The target is a polyketide cyclase from Intrasporangiaceae, a member of a family best known for helping polyketide chains fold into rings; the stretch used here may be one domain of it. Target sequence: MPRLWRFAHDWLVPASVEDVYAVCAAVDAYPTWWREIRSIERVDAESGWAEVRSVLPYTLRMLITREVEDEATGRLRVRLEGDLTGWAEFRVSPSAKEGANSVAAVAFRQEVEVTAPLLGRVAPALAPALRANHAWMMRSCRDGMLRALG

The site combines two kinds of surface. Target residues V55, L56 and P57 on one loop, L126 on another, and L119, P128, A129, A132, A135 and W136 on helices offer greasy ground. Beside them lies a charged patch, with R139, R142 and R147 around a lone acid, D143, and R35 on a separate loop.

The binder is a small helical protein of 93 residues. Starting sequence: QENVTKEDIEAAIKKLEEKAKPFLEANPELKEAIEKVKKLINKPKYLGIANFFLQTLINLGEGHKEDPSDPEEDEELFLIVVTSFIKFLKSLE

The predicted pose of the binder on its target:
């Protein structure tokens, strides 16, 4: 059984680093543009409960806690606890311009264990489905981000 | 805690044939997998996992209908799940 799952995704957004970072940092608003983030219920200034459902018939529930919020370096990192345990991070940096238009590079990184009791016990056997589930929601993230900033 | 029944599997297969028809036509191995699932109905401890795969494929089919903007990626993700499903079913033989 794999102990840690690692994910990496990268895409370009035709918007300024500042505008893209602001979208990433507004975690409360994720359900309005990132379809698989079904709800965010704020607990306090630094944390909230997230419910996530992609294509698998299972809703993941996690406490997310802000761990890094550093606009100068373009980083937003959260700690995850619950059905997944670990961290997720957006890094937003300048990219090549297209004429006079800003382009930002978005790097998403995540490292988690599957800690939901029953799902964790079968996760290695279901690895390709879990990776497809993640890929689906990250494409949705990219497309949703482009719409929110377009 | 939720027990998947024979009737649940039969309903899931029907829904899959409706919601993912183009992918079923493109993937004859999935038709074989569906027939194997029908033979599993008498082994209730595996119906939960079978239903997990069926519901995932249904949701991919529904997602494709709602947003067909990248049909090649949709087909690729569908095939990944189908392959995993077939591998699971073979492990029961």
């Amino acid at each position: 059984m794999p102990r840690l799952w690692r994910f990496a995704h990268d895409w370009l957004v035709p918007a300024s680093v500042e505008d893209v970072y602001a979208v990433c940092a507004a975690v409360d608003a994720y359900p309005t543009w990132w379809r698989e983030i079904r709800s965010i219920e704020r607990v306090d200034a630094e944390s909230g409960w997230a419910e996530v459902r992609s294509v698998l018939p299972y809703t993941l529930r996690m406490l997310i806690t802000r761990e890094v919020e550093d606009e100068a370096t373009g980083r937003l990192r959260v700690r995850l606890e619950g059905d997944l345990t670990g961290w997720a991070e957006f890094r937003v940096s300048p990219s090549a311009k297209e004429g006079a238009n800003s382009v930002a590079a978005v790097a998403f990184r995540q490292e988690v264990e599957v800690t939901a009791p029953l799902l964790g016990r079968v996760a290695p056997a279901l690895a390709p489905a879990l990776r497809a589930n993640h890929a689906w929601m990250m494409r949705s993230c990219r497309d949703g981000m482009l719409r929110a900033l377009g | 805690q939720e027990n998947v029944t024979k009737e649940d599997i039969e309903a899931a297969i029907k829904k899959l044939e409706e919601k993912a028809k183009p992918f079923l036509e493109a993937n004859p191995e999935l038709k074989e997998a569906i027939e194997k699932v029908k033979k599993l109905i008498n082994k209730p401890k595996y119906l939960g996992i079978a239903n997990f795969f069926l519901q995932t494929l249904i949701n991919l089919g529904e997602g494709h209908k709602e947003d067909p903007s990248d049909p090649e990626e949709d087909e690729e993700l569908f095939l990944i799940v189908v392959t995993s499903f077939i591998k699971f079913l073979k492990s029961l033989e």

Its third helix lays F52, F53, Q55, T56, N59 and L60 along the target's loops and W136, while its fourth helix brings L77, I80 and S84 to the greasy helices. Between them, the binder's D70, E73 and D74 face R139. No laboratory measurement stands behind what follows: the structures and the binding outcomes are both computed. Each design is compared with the incumbent, the best design so far, and replaces it only if predicted to bind better.

The first design carries L24K+L60M+G63A. In the starting binder, L24 has no steady contact with the target, L60 packs against the target's V55 and W136, and G63 only grazes W136. From what the model says, L24K+L60M+G63A likely enhances binding, by a clear margin, so all three substitutions stay and this design becomes the incumbent. M60 keeps both of L60's contacts, A63 now rests properly on W136, and K24 still touches nothing. Elsewhere, F52 reaches the target's L119, and D70 forms salt bridges with R139 and R142. The added methyl group of A63 probably helps cover W136, though the three substitutions are not separated.

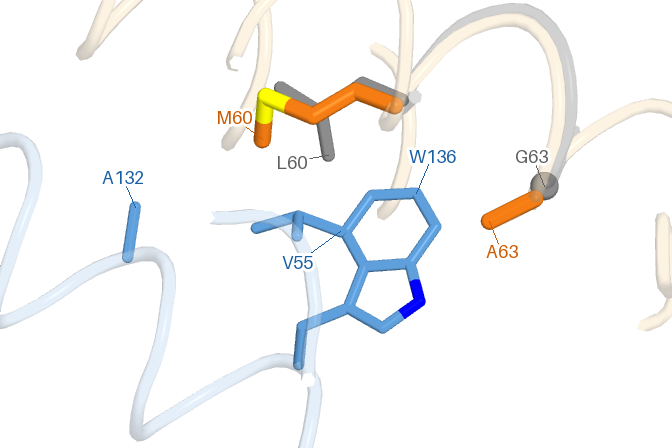
L60M and G63A near the target's V55, A132 and W136, with the old side chains in gray, the new ones in orange and the target's residues in blue. Only one of the repeated predictions is pictured each time, with dashes for its possible hydrogen bonds; the text follows the consensus of the predictions, so the two can differ.

Next comes F52W+D70S+E73G. F52 sits among the target's L56, P57, L119 and L126; D70 pairs with R139 and R142 but lies close to the like-charged D143; E73 packs on R139 and pairs with it. The binder bearing F52W+D70S+E73G is predicted to underperform the incumbent by a wide margin. The model settles on no reliable placement for it, so new contacts can't be read. Removing two acids that face arginines is a likely contributor, but the share owed to W52 is unknown.

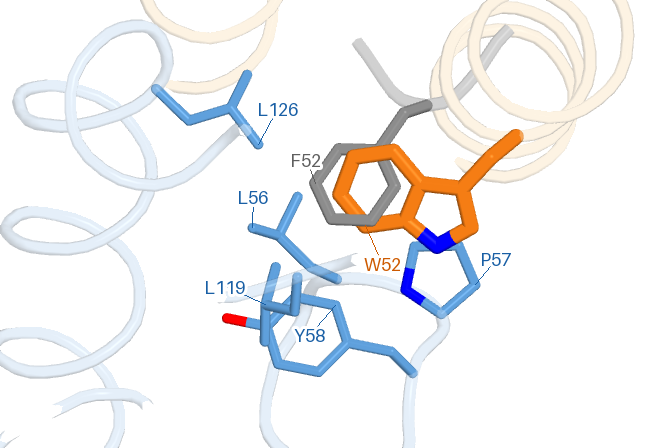
F52W beside the target's L56, P57, Y58, L119 and L126.

The next design tests E73D+L77G. E73 packs on and pairs with the target's R139, while L77 is buried against A132, A135 and W136. Bearing the E73D+L77G substitutions, the binder is predicted to bind the target far less strongly. D73 still lies on R139 but loses the salt bridge, G77 only brushes A132, and D70's bridge to R139 goes too. Glycine has no side chain to fill the greasy space L77 occupied, which probably matters, though E73D may add to the loss.

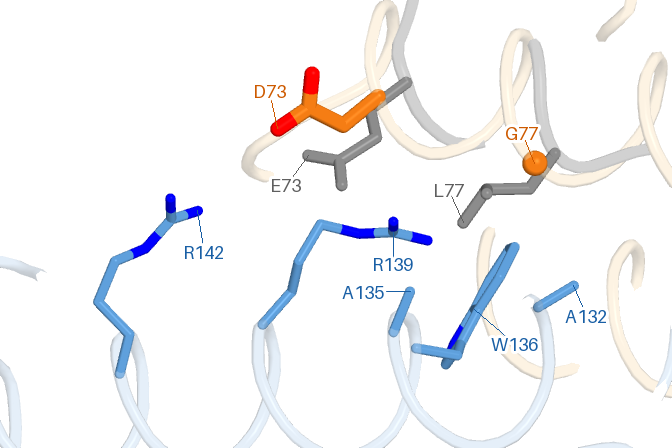
E73D and L77G facing the target's A132, A135, W136, R139 and R142.

F52Y+M60F changes two residues of the third helix: F52, among L56, P57, L119 and L126 of the target, and M60, on V55 and W136. Provided F52Y+M60F is present, the binder's hold on the target is expected to loosen severely. Y52 keeps L56 and P57 but loses both leucines, L119 and L126. F60 keeps its partners and adds A132. The binder's S69 gains a hydrogen bond to D143, while Q55, T56 and D70 each lose a packing contact. Tyrosine's polar hydroxyl may suit this greasy pocket poorly, but M60F could share the blame.

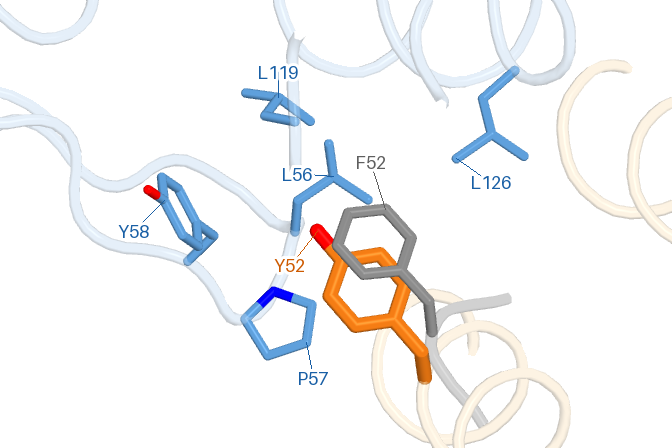
F52Y beside the target's L56, P57, Y58, L119 and L126.

L77I+S84R works on the fourth helix, where L77 covers the target's A132, A135 and W136 and S84 sits on P128. Entry for L77I+S84R: relative to the incumbent, predicted binding deteriorates, clearly but less severely than in the last design. I77 holds only A132. R84 gains A125, both by packing and by a hydrogen bond to its backbone, and keeps P128. E66 now pairs with R35, but D67 no longer does. The branched isoleucine probably covers the greasy patch less fully than leucine, a loss the contacts of R84 do not appear to repay.

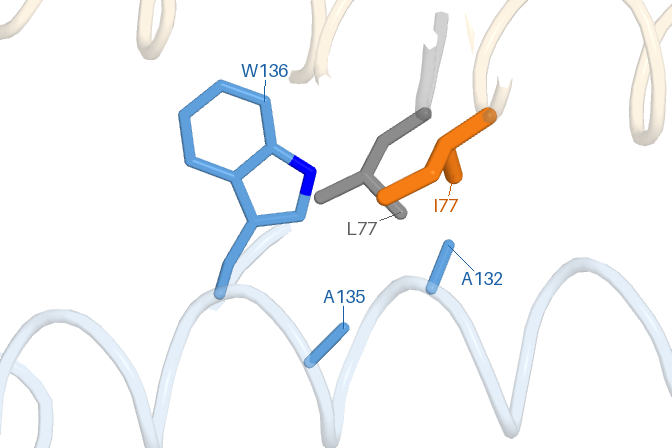
L77I facing the target's A132, A135 and W136.

M60L+H64K returns position 60 to its original leucine and places a lysine at 64. M60 packs on the target's V55 and W136; H64 only skims W136. Introducing M60L+H64K into the binder is computed to decrease its affinity for the target by a large amount. L60 keeps both partners and K64 still just skims W136, so the local contacts explain little. What disappears is D70's packing on R139 and its bridges to R139 and R142. Adding positive charge near an arginine-rich surface may be part of the cause.

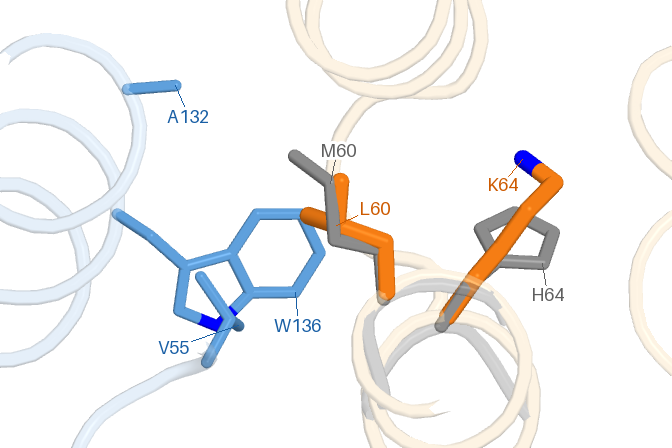
M60L and H64K near the target's V55, A132 and W136.

M60A+L77Y pairs a smaller residue with a larger one, replacing M60 on V55 and W136 and L77 on A132, A135 and W136. From what the model says, M60A+L77Y likely diminishes binding, and heavily. A60 loses V55, as expected of a shorter side chain. Y77 touches the same three residues as L77, so its own contacts reveal no fault. F52 loses L119, D67 loses its bridge to R35, and D70 no longer packs on R139. Neither substitution can be singled out.

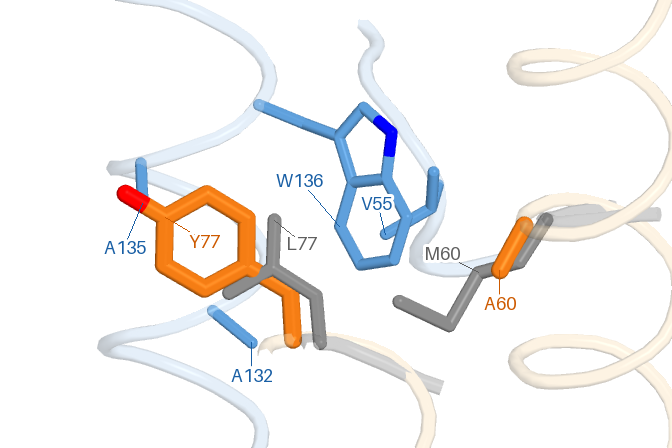
L77Y and M60A near the target's V55, A132, A135 and W136.

D74L+S84Y alters D74, which packs on the target's W136 and pairs with R139, and S84, which rests on P128. The binder bearing D74L+S84Y is predicted to fall far short of the incumbent. L74 stays on W136 but, being uncharged, cannot pair with R139. Y84 keeps P128 and gains packing and a backbone hydrogen bond at A125. D70 also lets go of R139, and T56 of V55. The lost negative charge is a plausible reason, with the effect of S84Y unresolved.

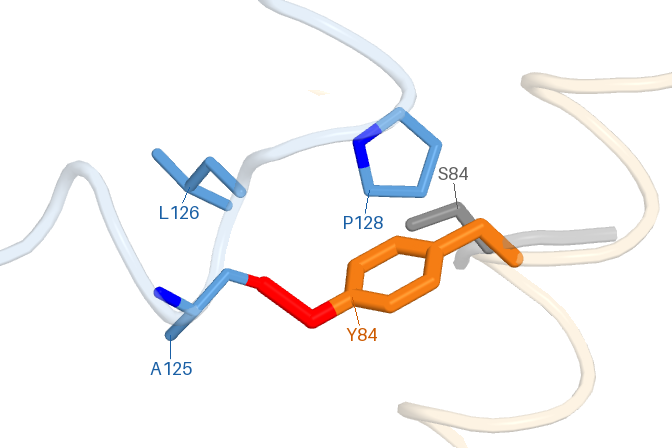
S84Y beside the target's A125, L126 and P128.

F53L+A63K touches two spots on the third helix: F53 packs on the target's L126, and A63 on W136. Bearing the F53L+A63K substitutions, the binder is predicted to bind the target with essentially unchanged strength, so the incumbent stays and neither substitution is kept. L53 still covers L126. K63 pairs with the target's E36 and packs on S54, V55 and W136, while F85 and F88 of the binder gain greasy contacts. Against that, F52 loses L119 and D70 loses both salt bridges. Gains and losses may roughly cancel.

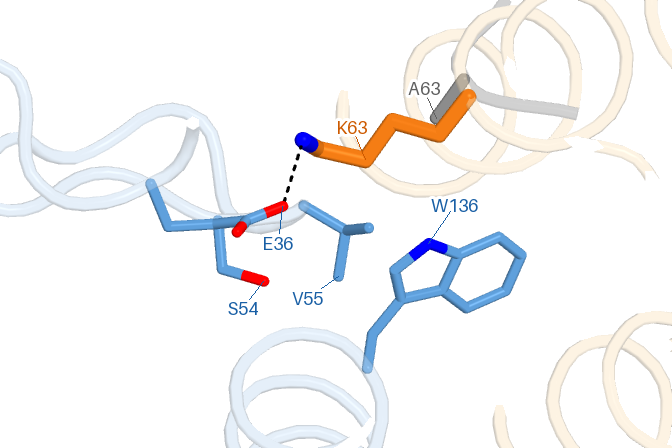
A63K near the target's E36, S54, V55 and W136.

I41K+T83K lies away from the interface: neither I41 nor T83 has a steady target contact. Provided I41K+T83K is present, the binder's hold on the target is expected to tighten clearly. Both lysines are carried forward, and this design is the new incumbent. Yet neither touches the target, F52 loses L119, and E73 now pairs with R142 instead of R139. The contacts do not explain the gain.

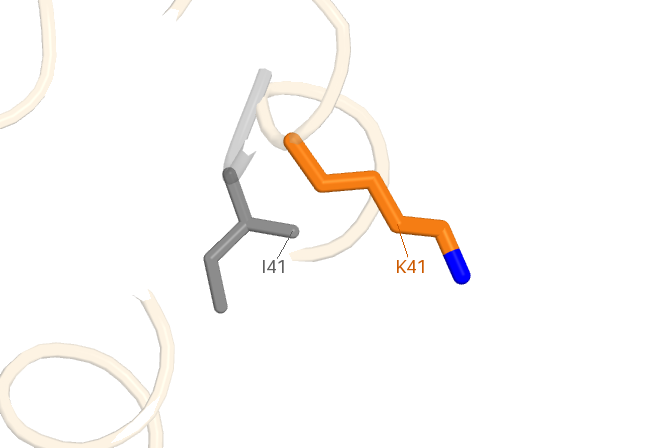
I41K on the binder, with no target residue close enough to be drawn.

Q55L+M60W replaces Q55, which packs on the target's P57, and M60, on V55 and W136. Entry for Q55L+M60W: relative to the incumbent, predicted binding deteriorates greatly. L55 and W60 keep their predecessors' partners, and D70 and E73 both gain bonds to R139. But T56 loses V55, D67 loses its bridge to R147, and D70 loses R142. Tryptophan's bulk may disturb its surroundings, though Q55L is not ruled out.

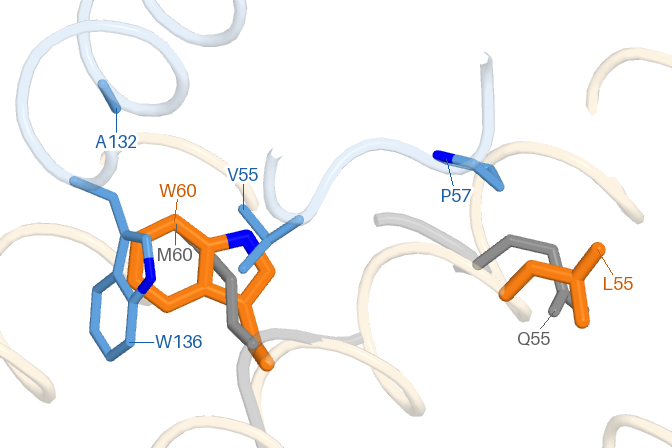
M60W and Q55L near the target's V55, P57, A132 and W136.

Q1Y+N59R joins a chain end that touches nothing steadily to N59, which packs on the target's V55 and hydrogen-bonds to its backbone. Introducing Q1Y+N59R into the binder is computed to decrease its affinity for the target sharply. Y1 finds L118 and E73 regains R139, but R59 only packs on V55. Losing the hydrogen bond is the likeliest visible cost.

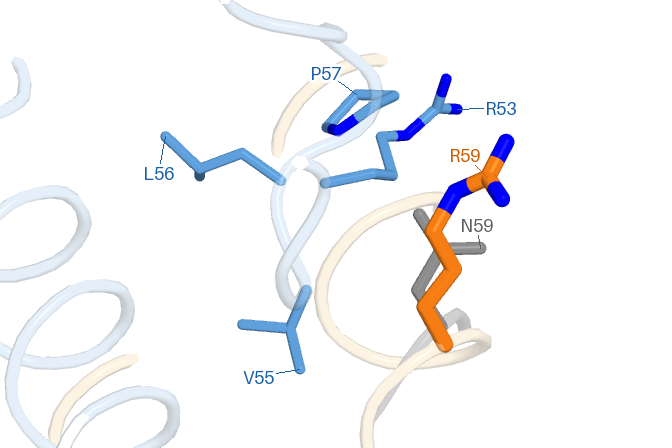
N59R beside the target's R53, V55, L56 and P57.

N59A+E66R revisits N59 and also reverses the charge of E66, which pairs with the target's R35. From what the model says, N59A+E66R likely diminishes binding by a large amount. A59 packs on V55 without the hydrogen bond, and R66 lies against R35, like charge on like. F52 regains L119 and E73 regains R139, while D70 loses R142 and I80 loses P128. Both changes remove a polar link, so either or both may be responsible.

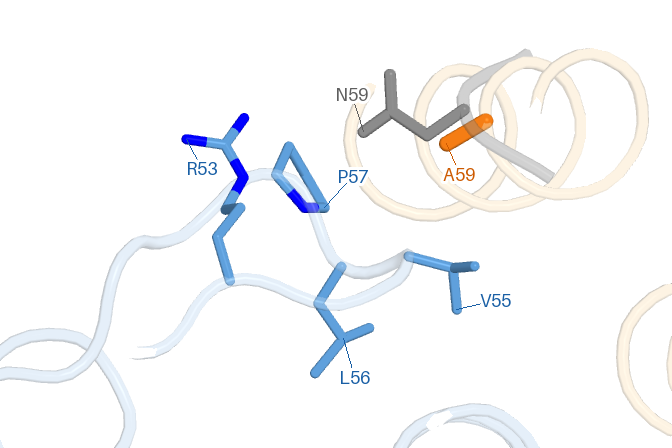
N59A beside the target's R53, V55, L56 and P57.

H64M+E66R+L77D changes H64, which skims the target's W136; E66, paired with R35; and L77, packed on A132, A135 and W136. The binder bearing H64M+E66R+L77D is predicted to underperform the incumbent, clearly but not drastically. M64 still only skims W136, and R66 again crowds R35. D77 gives up A135 but pairs with R139, where E73 also gains a bridge. A charged residue in a greasy patch and repulsion at R35 are both plausible costs.

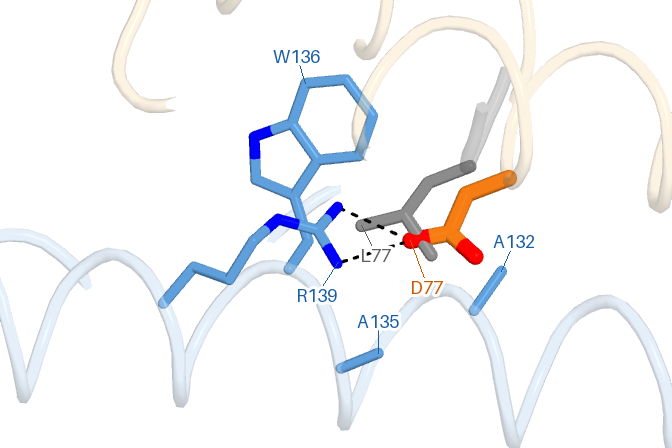
L77D facing the target's A132, A135, W136 and R139.

E73Q+I80K changes E73, which packs on the target's R139 and pairs with R142, and I80, which packs on P128. Bearing the E73Q+I80K substitutions, the binder is predicted to bind the target about as strongly as before, so the incumbent is retained. Q73, being neutral, loses the bridge and only grazes R139; K80 only grazes P128. F52 gains the target's Y58 and L119, and M60 gains A132, which may offset the losses, including D67's bridge to R147.

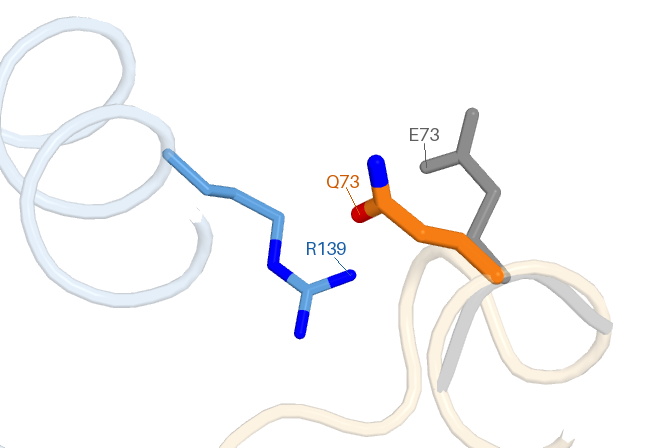
E73Q near the target's R139, with the old binder laid onto the new pose.

F52L+M60L+H64K changes F52, on the target's L56, P57 and L126; M60, on V55 and W136; and H64, skimming W136. Provided F52L+M60L+H64K is present, the binder's hold on the target is expected to loosen drastically. The model gives no dependable placement, so no new contacts can be read. Leucine lacks phenylalanine's aromatic ring, a possible factor, but M60L+H64K is already predicted to be harmful without it.

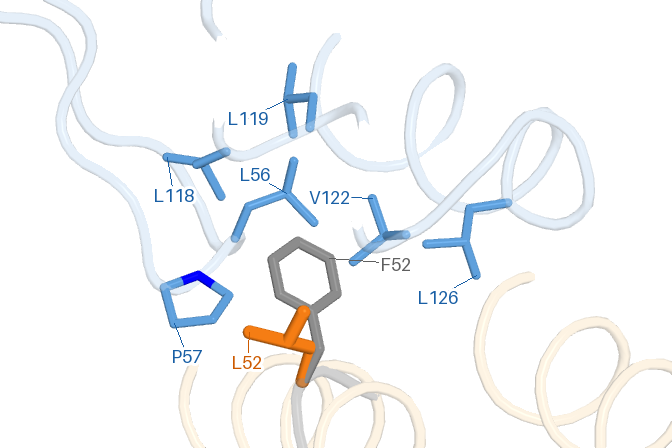
F52L beside the target's L56, P57, L118, L119, V122 and L126, with the variant laid onto the earlier design's pose.

The best design overall is therefore the incumbent carrying L24K, L60M, G63A, I41K and T83K, predicted to bind far more strongly than the starting binder. Final sequence: QENVTKEDIEAAIKKLEEKAKPFKEANPELKEAIEKVKKLKNKPKYLGIANFFLQTLINMGEAHKEDPSDPEEDEELFLIVVKSFIKFLKSLE

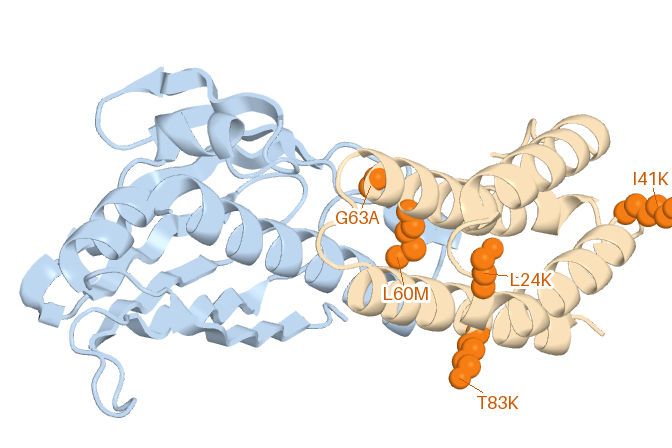
The whole final complex, with the target in pale blue, the binder in pale orange and the side chains that differ from the start as orange spheres.

What does this target want from a binder? The predictions favor a greasy core with acids beside it. At position 52, keep phenylalanine against L56, P57 and L126: tryptophan, tyrosine and leucine all appear in much weaker designs, though never alone. At 77, leucine suits A132, A135 and W136 best; glycine, isoleucine, tyrosine and aspartate all accompany losses. At 60, methionine is the safest choice on V55 and W136, since leucine, phenylalanine, alanine and tryptophan all come with large losses, again in company. Position 63 accepts alanine or lysine, and 53 phenylalanine or leucine.

Polar positions need matching partners. Asparagine at 59 should keep its hydrogen bond to the backbone of V55, and an acid at 66 suits R35, where arginine invites repulsion. Acids at 70 and 74 suit the arginine patch, although D70 also sits near D143. Position 73 is less clear: glutamine is tolerated alongside I80K, while glycine and aspartate appear only in poor designs. Avoid, on this evidence, polar or undersized residues at 77 and extra positive charge at 64 or 66. Lysines at 24, 41 and 83 accompany the gains without touching the target, so they are worth keeping here, but not a rule to generalize.